Designing an antibody against a TlpA family protein disulfide reductase

A tryptophan sits immediately before the Cys-Gly-Pro-Cys motif of our target, a TlpA family protein disulfide reductase from Nevskiaceae, and offers a binder a broad aromatic surface. Every structure and effect described here is a prediction from a structural model, plausible but untested by experiment.

The target sequence is: MPKLLSAALLALACALPAQAATIGDMAPEAAGVVLSGPEGIKLSQLKGRVVIVDFWASWCGPCIQAMPELDAMRADLHKKGYGDKFEVLGVSIDRNVEDARRFAKARPVTYPLVVDQLGFAPRFYEVWRLPATYLVAQDGRISMVYHGYGAGFTEDLKQRVIALMNKK

The starting antibody Fv is: VH: EVQLVESGGGLVQPGGSLRLSCAASGYTFSRYYMNWVRQAPGKGLEWVGWIDAGSGSTTYAADFKRRFTFSLDTSKSTAYLQMNSLRAEDTAVYYCAKAGTDEKSGAFAFDVWGQGTLVTVSS VL: DIQMTQSPSSLSASVGDRVTITCSASQDIDEFLNWYQQKPGKAPKVLIYFADKLLSGVPSRFSGSGSGTDFTLTISSLQPEDFATYYCQQNVKFPFTFGQGTKVEIK

Folding the sequences together gives this model.
């Protein structure tokens, strides 16, 4: 006989964390159905690295421009020997996993992609539009937040990633 | 409940200037892109550009970026279109239109439009 | 720039008719295609986004299809309030561009 205690605890837990993710806060967990990358990958497993958490969706036109730029920046930093110090985690907010899978197949990137079909990460991060990009330091704290996509985004983000990697 | 109201249209001479306003209400202004779209009499729709109401970042269609400037007054939830060096071919109804942000509001389609304001450029 | 070409430029139809409007993009735009309806003297109104997704409150007689470069708007049974001009729009690459419009008139 399944207990409803788990449902009550989930409702209570959802009521407790009401804080938006801002600079200096511990980044909320980011996880989901893995479309590409290591099985079971999630943000907490990447602690110790600088991580870009990038929220996207299959219906996000600006993400078509932003994601290849993130991928190129990652490839450049990995080529320069930063591969074990830096990662990008793409988190889809698609409600239908197959929509996200179709997008990712048509427009592949080399960094890990997951789908948060239940909407936990975007709620705790308070994502209100896409793309939404969170720079997470090695200790798991948010160092910078980008809402939307604009000129100079990749250059600013790259400099911040490099600055974080040069710290301990 | 979301409303956009354009104003500031009128008659202006070639070479003149005009500032259009788009007053927004019923939503968090700083969270959305505001688009400007024009329609010449009897013609189709032409995208002028957009402004990110949060960051102020702008993108213009190439034909407009030297003569038109977007700006904001966030305290009044208002977007502006400054038009300079106006030409007869700029005669049009000018609309502001809010882009959506999710599947409920049509993703990035223009989900709410103002009624438009007419700009006539004539000697 | 991505050019959007609609066909036909105008059509005449009767209430109850099935109406089909096509839109072709000069480059691959995936499913990033929207359809707007505009009645005389009024602002446009979005009907369909992402090629085939209907906005809330839009009648189910409207449907969209297509991917890549070729797209279709269908009105399964034309109603009196559907006589309007219809525009397609791509919103994936700057500048965002509209088709030239298709005027649907009463026969």
């Amino acid at each position: 006989m399944p207990k409803l205690l788990s449902a009550a605890l989930l409702a209570l837990a959802c009521a407790l964390p009401a804080q938006a993710a801002t600079i200096g806060d511990m980044a909320p967990e980011a996880a989901g159905v893995v479309l590409s990358g290591p099985e079971g990958i999630k943000l907490s497993q990447l602690k110790g690295r600088v991580v870009i958490v990038d929220f996207w969706a299959s219906w996000c036109g600006p993400c078509i421009q932003a994601m290849p730029e993130l991928d190129a920046m990652r490839a450049d930093l990995h080529k320069k020997g930063y591969g074990d110090k830096f990662e990008v985690l793409g988190v889809s907010i698609d409600r239908n996993v197959e929509d996200a899978r179709r997008f990712a197949k048509a427009r592949p990137v080399t960094y890990p992609l997951v789908v948060d079909q239940l909407g936990f990460a975007p709620r705790f991060y308070e994502v209100w539009r896409l793309p939404a990009t969170y720079l997470v330091a090695q200790d798991g704290r948010i160092s910078m937040v980008y809402h939307g996509y604009g000129a100079g985004f990749t250059e600013d983000l790259k400099q911040r990633v490099i600055a974080l990697m040069n710290k301990k | 409940e979301v409303q956009l109201v354009e104003s500031g249209g009128g008659l202006v001479q070639p070479g003149g200037s005009l500032r259009l306003s788009c007053a927004a209400s019923g939503y968090t202004f700083s969270r959305y892109y505001m688009n400007w779209v024009r329609q010449a009499p009897g013609k189709g729709l032409e995208w002028v550009g957009w402004i990110d109401a949060g960051s102020g970042s702008t993108t213009y269609a190439a034909d407009f970026k030297r003569r038109f400037t977007f700006s904001l007054d966030t305290s009044k939830s208002t977007a502006y279109l400054q038009m300079n060096s106006l030409r007869a071919e700029d005669t049009a109804v000018y609309y502001c239109a809010k882009a959506g942000t999710d599947e409920k509001s049509g993703a990035f389609a223009f989900d709410v439009w103002g009624q438009g304001t007419l700009v006539t450029v004539s000697s | 720039d991505i050019q959007m070409t609609q066909s036909p430029s105008s059509l005449s139809a009767s209430v109850g008719d099935r109406v089909t409007i096509t839109c072709s993009a000069s480059q691959d735009i995936d499913e990033f295609l929207n359809w707007y309806q505009q009645k005389p003297g009024k602002a446009p109104k979005v009907l369909i986004y992402f090629a085939d997704k209907l906005l809330s409150g839009v009648p189910s007689r409207f449907s969209g299809s297509g991917s890549g470069t070729d797209f279709t708007l269908t009105i399964s049974s034309l109603q009196p309030e559907d006589f309007a001009t219809y525009y397609c729009q791509q919103n994936v690459k700057f500048p965002f561009t509209f088709g030239q419009g298709t005027k649907v008139e009463i026969k």

Numbering is sequential along each chain. Binder residues are marked VH or VL, and unmarked residues belong to the target. The tryptophan is Trp59, and the starting design surrounds it with CDR-H3 and light-chain side chains, while other heavy-chain residues meet Trp128 and Arg129. Each step is compared with the current lead, the best design so far.

We begin with VH Phe108→Tyr + VL Phe32→Tyr. Both phenylalanines rest against Trp59 and Cys60; the first, in CDR-H3, also reaches Pro62 and Leu130, and the second, in CDR-L1, reaches Gly61 and Ile64. Predicted binding goes down, and the changes are dropped. The model finds no reliable placement. A hydroxyl may be costly to bury on this nonpolar patch, though we cannot tell which is responsible.

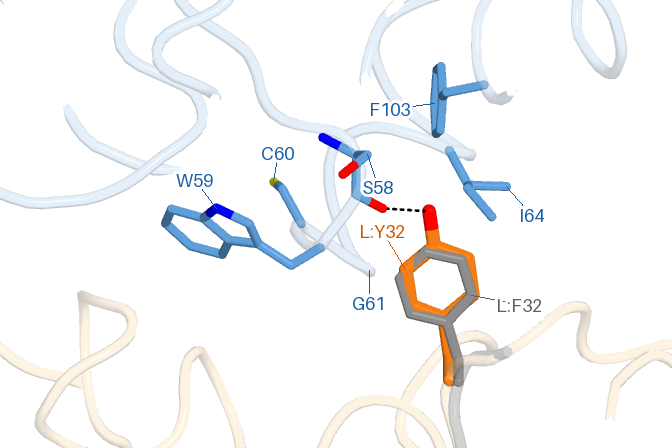
VL Phe32→Tyr beside Trp59, Cys60 and Ile64, with the old side chain gray, the new one orange and target residues blue. Throughout, dashed lines are the polar contacts of just the one model drawn; the description keeps to bonds found in a majority of the models.

Next comes VL Asp30→Leu, replacing a CDR-L1 salt bridge to Arg107. The variant is predicted to perform like the current lead, which stays. Leucine lies against the same arginine, so nonpolar contact apparently compensates for the lost charge pair.

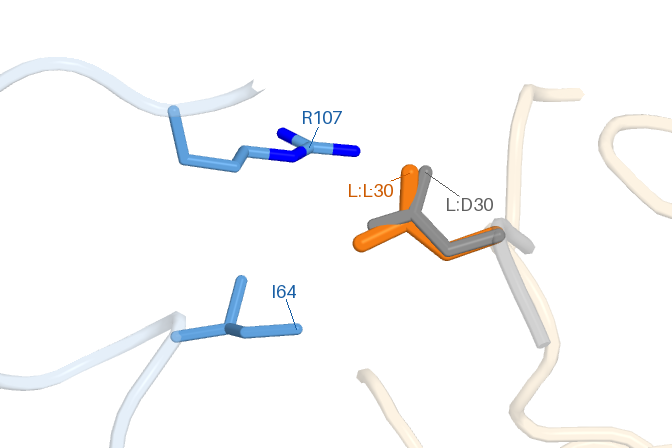
VL Asp30→Leu with Ile64 and Arg107.

In VH Tyr32→Leu + VL Phe50→Val, the CDR-H1 tyrosine only grazes Arg129, while the CDR-L2 phenylalanine lies against Ser58 and Trp59. Modelled binding is judged far worse, and neither change is kept. No dependable pose emerges. Losing the ring beside Trp59 is a plausible cause, but this pair cannot establish it.

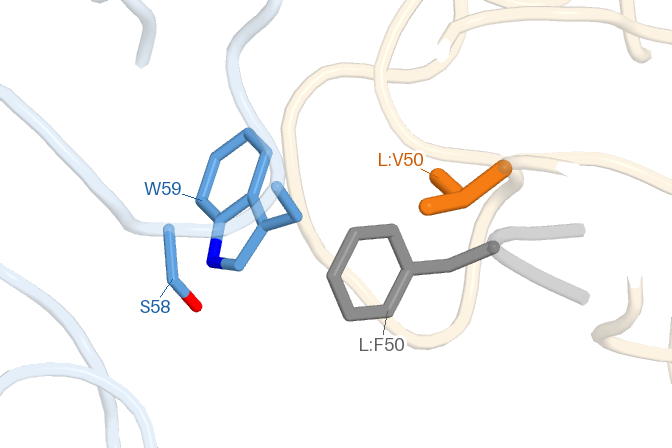
VL Phe50→Val with Ser58 and Trp59.

VL Phe50→Tyr alters that same contact with Ser58 and Trp59. Predicted binding falls steeply, so phenylalanine stays. The complex cannot be placed with confidence. Since the only addition is a hydroxyl, a polar ring tip seems unwelcome here.

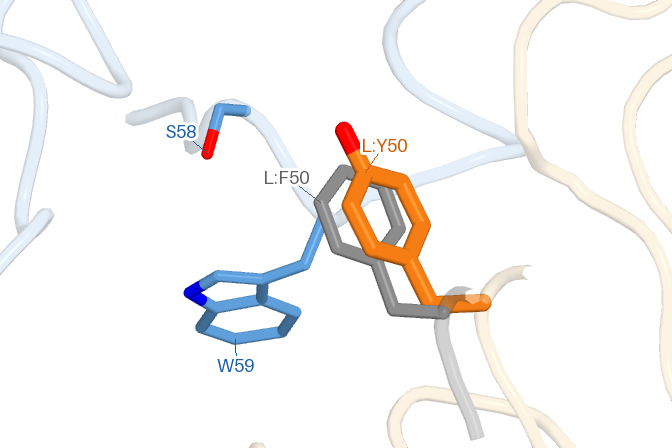
VL Phe50→Tyr with Ser58 and Trp59.

Now consider VH Gly54→Tyr + VL Asp30→Leu. The CDR-H2 glycine has no lasting contact, and the aspartate pairs with Arg107. This binder is predicted to outperform the current lead and replaces it, carrying both changes forward. The tyrosine settles against Trp128 and His147, the leucine meets Arg107, and VH Phe108 loses touch with Leu130. Because the leucine alone made little difference, the new aromatic contact probably supplies the gain.

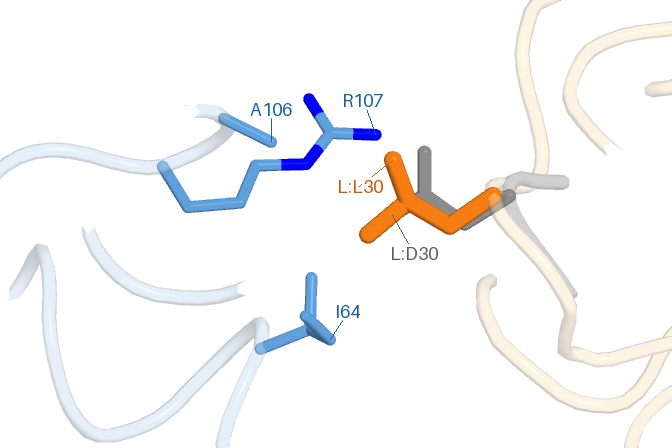
VL Asp30→Leu with Ile64, Ala106 and Arg107.

The next step is VH Tyr33→Leu + VH Ser57→Glu. The CDR-H1 tyrosine leans on Arg129 and hydrogen-bonds to the Tyr149 backbone, while the CDR-H2 serine brushes Gly150 and Ala151. Computed binding is judged worse, and we discard the pair. Leucine scarcely reaches Arg129 and glutamate only skims Gly150, although VL Lys93 gains contact with Gln65. The lost ring and hydrogen bond could explain the decline, but the glutamate may contribute.

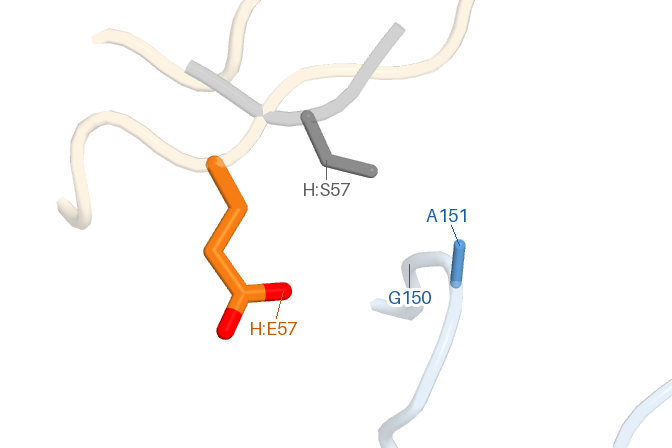
VH Ser57→Glu with Gly150 and Ala151.

VH Ala107→Leu enlarges a CDR-H3 residue that touches Trp59. Binding is expected to go down, so alanine stays. Leucine still meets Trp59, and VL Leu30 and VL Phe32 pick up Phe103, but VH Glu103 no longer rests on the tryptophan. The extra bulk probably crowds its neighbor away.

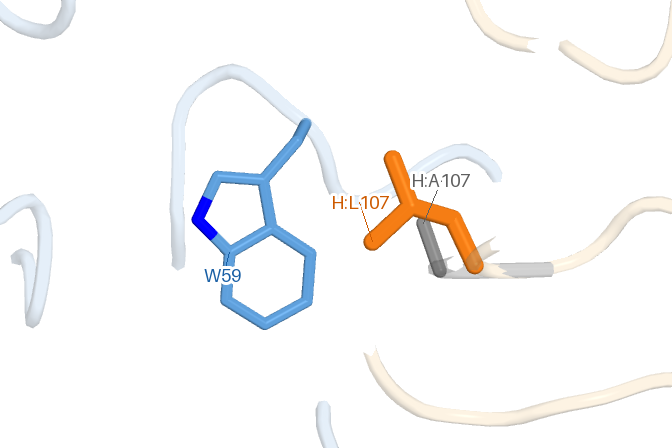
VH Ala107→Leu with Trp59.

VL Phe50→Trp puts a larger ring where phenylalanine meets Ser58 and Trp59. The variant is predicted to match the current lead and is not adopted. Both contacts persist, VL Asp28 gains a backbone hydrogen bond with Arg107, and VL Phe32 reaches Phe103. There seems to be room here, so size alone is unlikely to explain the tyrosine result.

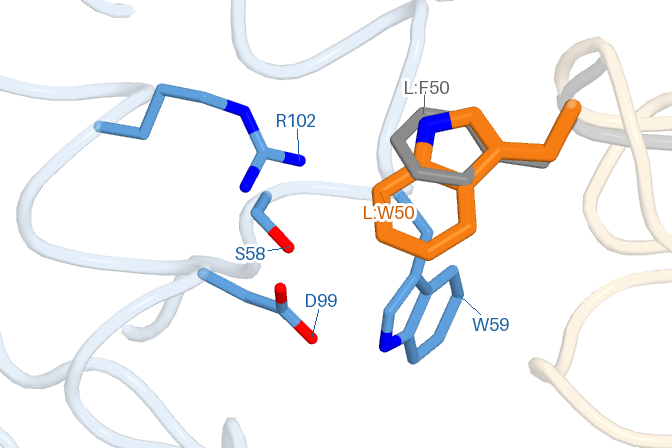
VL Phe50→Trp with Ser58, Trp59, Asp99 and Arg102.

With VH Tyr32→Phe + VL Val92→Leu, we alter a faint contact with Arg129 and a CDR-L3 contact with Ile64. Modelled binding is judged equivalent, and the current lead stands. The phenylalanine has no steady partner, while leucine takes over against Ile64. Either aliphatic side chain seems adequate there.

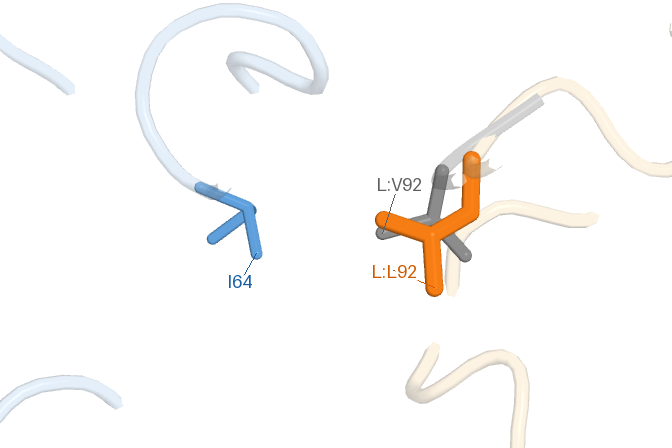
VL Val92→Leu with Ile64.

In VH Ser57→Ala + VH Ala107→Leu, the serine lightly touches Gly150 and Ala151, and the alanine touches Trp59. Predicted binding drops sharply, and the pair is set aside. The new alanine only grazes Gly150, and VH Glu103 again loses its packing on Trp59. The fall exceeds that with the leucine alone, suggesting that the serine hydroxyl matters more than its light contacts imply.

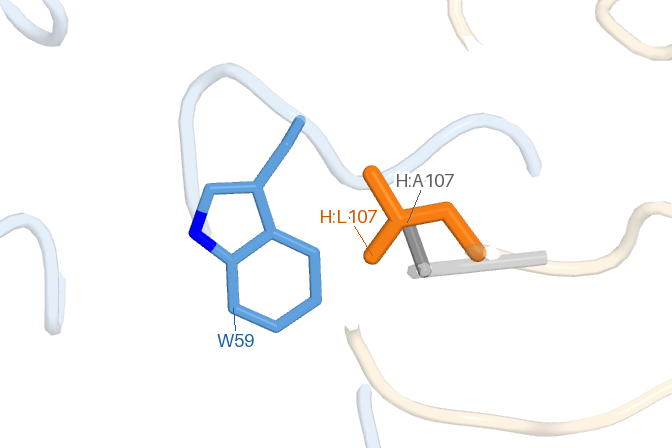
VH Ala107→Leu with Trp59.

VH Tyr32→Val + VL Asp28→Ser changes residues at the fringes of Arg129 and Arg107, respectively, the aspartate being in CDR-L1. This binder is expected to perform like the current lead, which we retain. Neither replacement holds a contact, so both positions look peripheral.

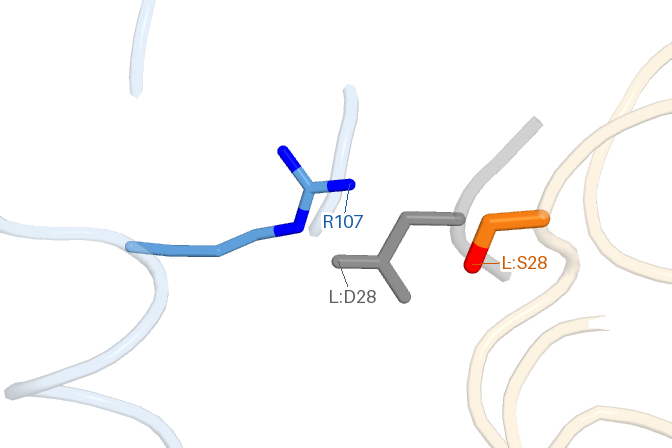
VL Asp28→Ser with Arg107.

VH Tyr33→Gln replaces the ring that meets Arg129 and hydrogen-bonds to the Tyr149 backbone. Computed binding is judged far worse, so tyrosine stays. The model gives no trustworthy pose. Glutamine can form hydrogen bonds, but presumably lacks the reach and flat surface needed here.

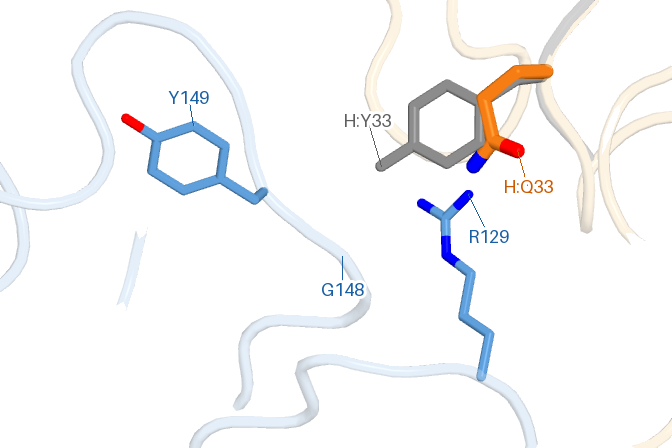
VH Tyr33→Gln, overlaid on the earlier design's pose, with Arg129, Gly148 and Tyr149.

VH Tyr33→Leu + VH Thr101→Phe alters that tyrosine and a CDR-H3 threonine, both of which lie against Arg129. Predicted binding goes far down, and neither change is kept. The placement is again uncertain. Removing the tyrosine probably hurts, and a bulky ring in place of threonine may add crowding.

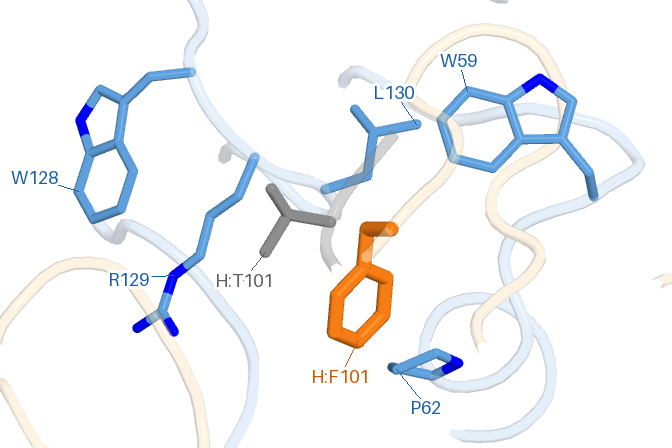
VH Thr101→Phe, overlaid on the earlier design's pose, with Trp59, Pro62, Trp128, Arg129 and Leu130.

VL Lys93→Tyr changes a CDR-L3 residue that just reaches Gln65. The variant is predicted to outperform the current lead and takes its place. The ring rests on Ile64 and the residue hydrogen-bonds to Arg107. Tyrosine likely suits this mix of nonpolar and polar partners, and it also removes a positive charge near an arginine.

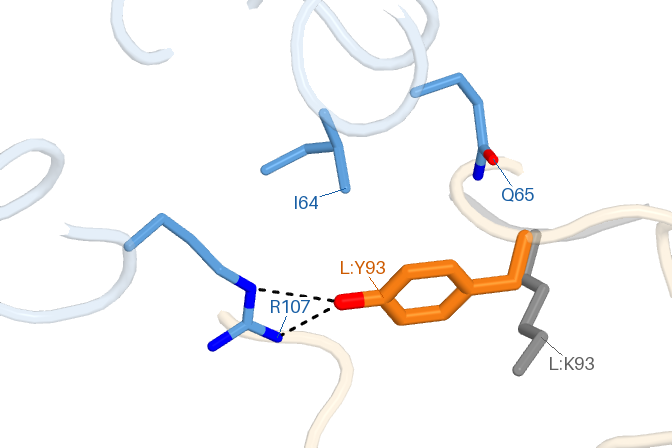
VL Lys93→Tyr with Ile64, Gln65 and Arg107.

In VH Ser55→Thr + VH Gly100→Ser, the old residues lie in CDR-H2 and CDR-H3, and neither has a steady target contact. Modelled binding is judged better, and both changes enter the current lead. Threonine brushes Arg129 and His147, the new serine has no regular partner, and VL Phe94 now meets Gln65. These contacts explain little; the loops may be better supported, but neither change can be credited separately.

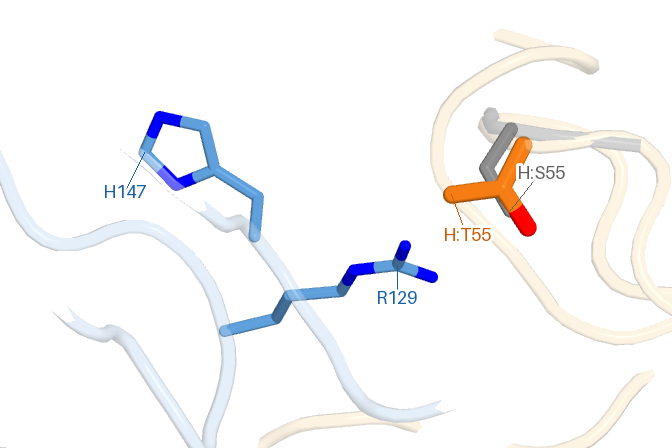
VH Ser55→Thr with Arg129 and His147.

VH Arg31→Lys + VL Phe50→Tyr alters a CDR-H1 contact with Trp128 and the ring against Ser58 and Trp59. Predicted binding goes down, and the pair is dropped. Lysine still meets Trp128, and tyrosine keeps the old contacts while adding a hydrogen bond to the Ser58 backbone. That bond may not repay the cost of stripping water from the hydroxyl, consistent with the earlier tyrosine result, though the lysine could share the blame.

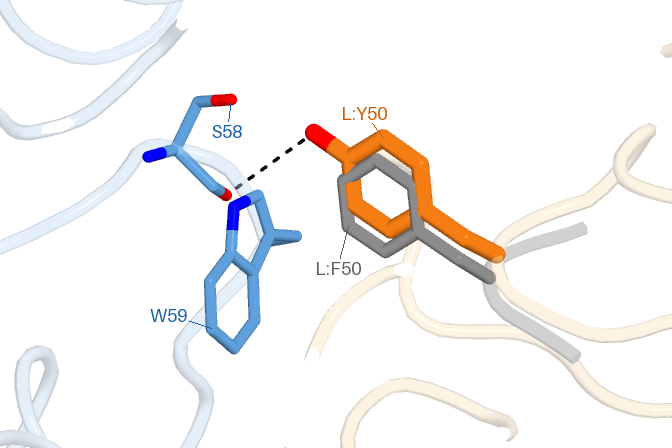
VL Phe50→Tyr with Ser58 and Trp59.

The best design overall carries VH Gly54→Tyr + VH Ser55→Thr + VH Gly100→Ser + VL Asp30→Leu + VL Lys93→Tyr. It is predicted to bind far better than the start, with a confidently modelled interface.

Its sequence is: VH: EVQLVESGGGLVQPGGSLRLSCAASGYTFSRYYMNWVRQAPGKGLEWVGWIDAYTGSTTYAADFKRRFTFSLDTSKSTAYLQMNSLRAEDTAVYYCAKASTDEKSGAFAFDVWGQGTLVTVSS VL: DIQMTQSPSSLSASVGDRVTITCSASQDILEFLNWYQQKPGKAPKVLIYFADKLLSGVPSRFSGSGSGTDFTLTISSLQPEDFATYYCQQNVYFPFTFGQGTKVEIK

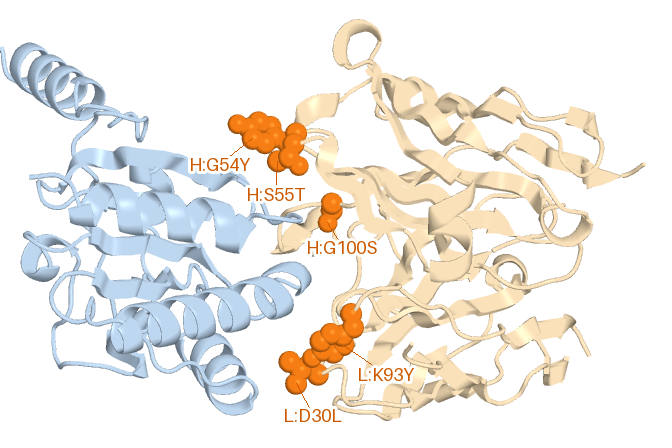
The final complex, with the target pale blue, the binder pale orange and side chains that differ from the start as orange spheres.

What, then, does this target want? Around Trp59 and the adjoining motif, the predictions favor nonpolar rings at VH 108, VL 32 and VL 50, with a small alanine at VH 107 leaving room for VH Glu103. VL 50 also accepts tryptophan. Near Ile64 and Arg107, they favor tyrosine at VL 93 and an aliphatic residue at VL 92, while VL 30 can be acidic or nonpolar.

Around Trp128, Arg129 and His147, they favor tyrosine at VH 54, alongside VH Arg31, VH Thr101 and the salt bridge from VH Asp52 to Arg129. VH Ser57, which hydrogen-bonds to the Ala151 backbone in the final model, is worth keeping. So is VH Tyr33: although it is not among the final model's main contacts, every variant replacing it loses predicted binding. The predictions argue against adding hydroxyls to the rings around Trp59, enlarging VH 107, or giving up the rings at VH 33 and VL 50.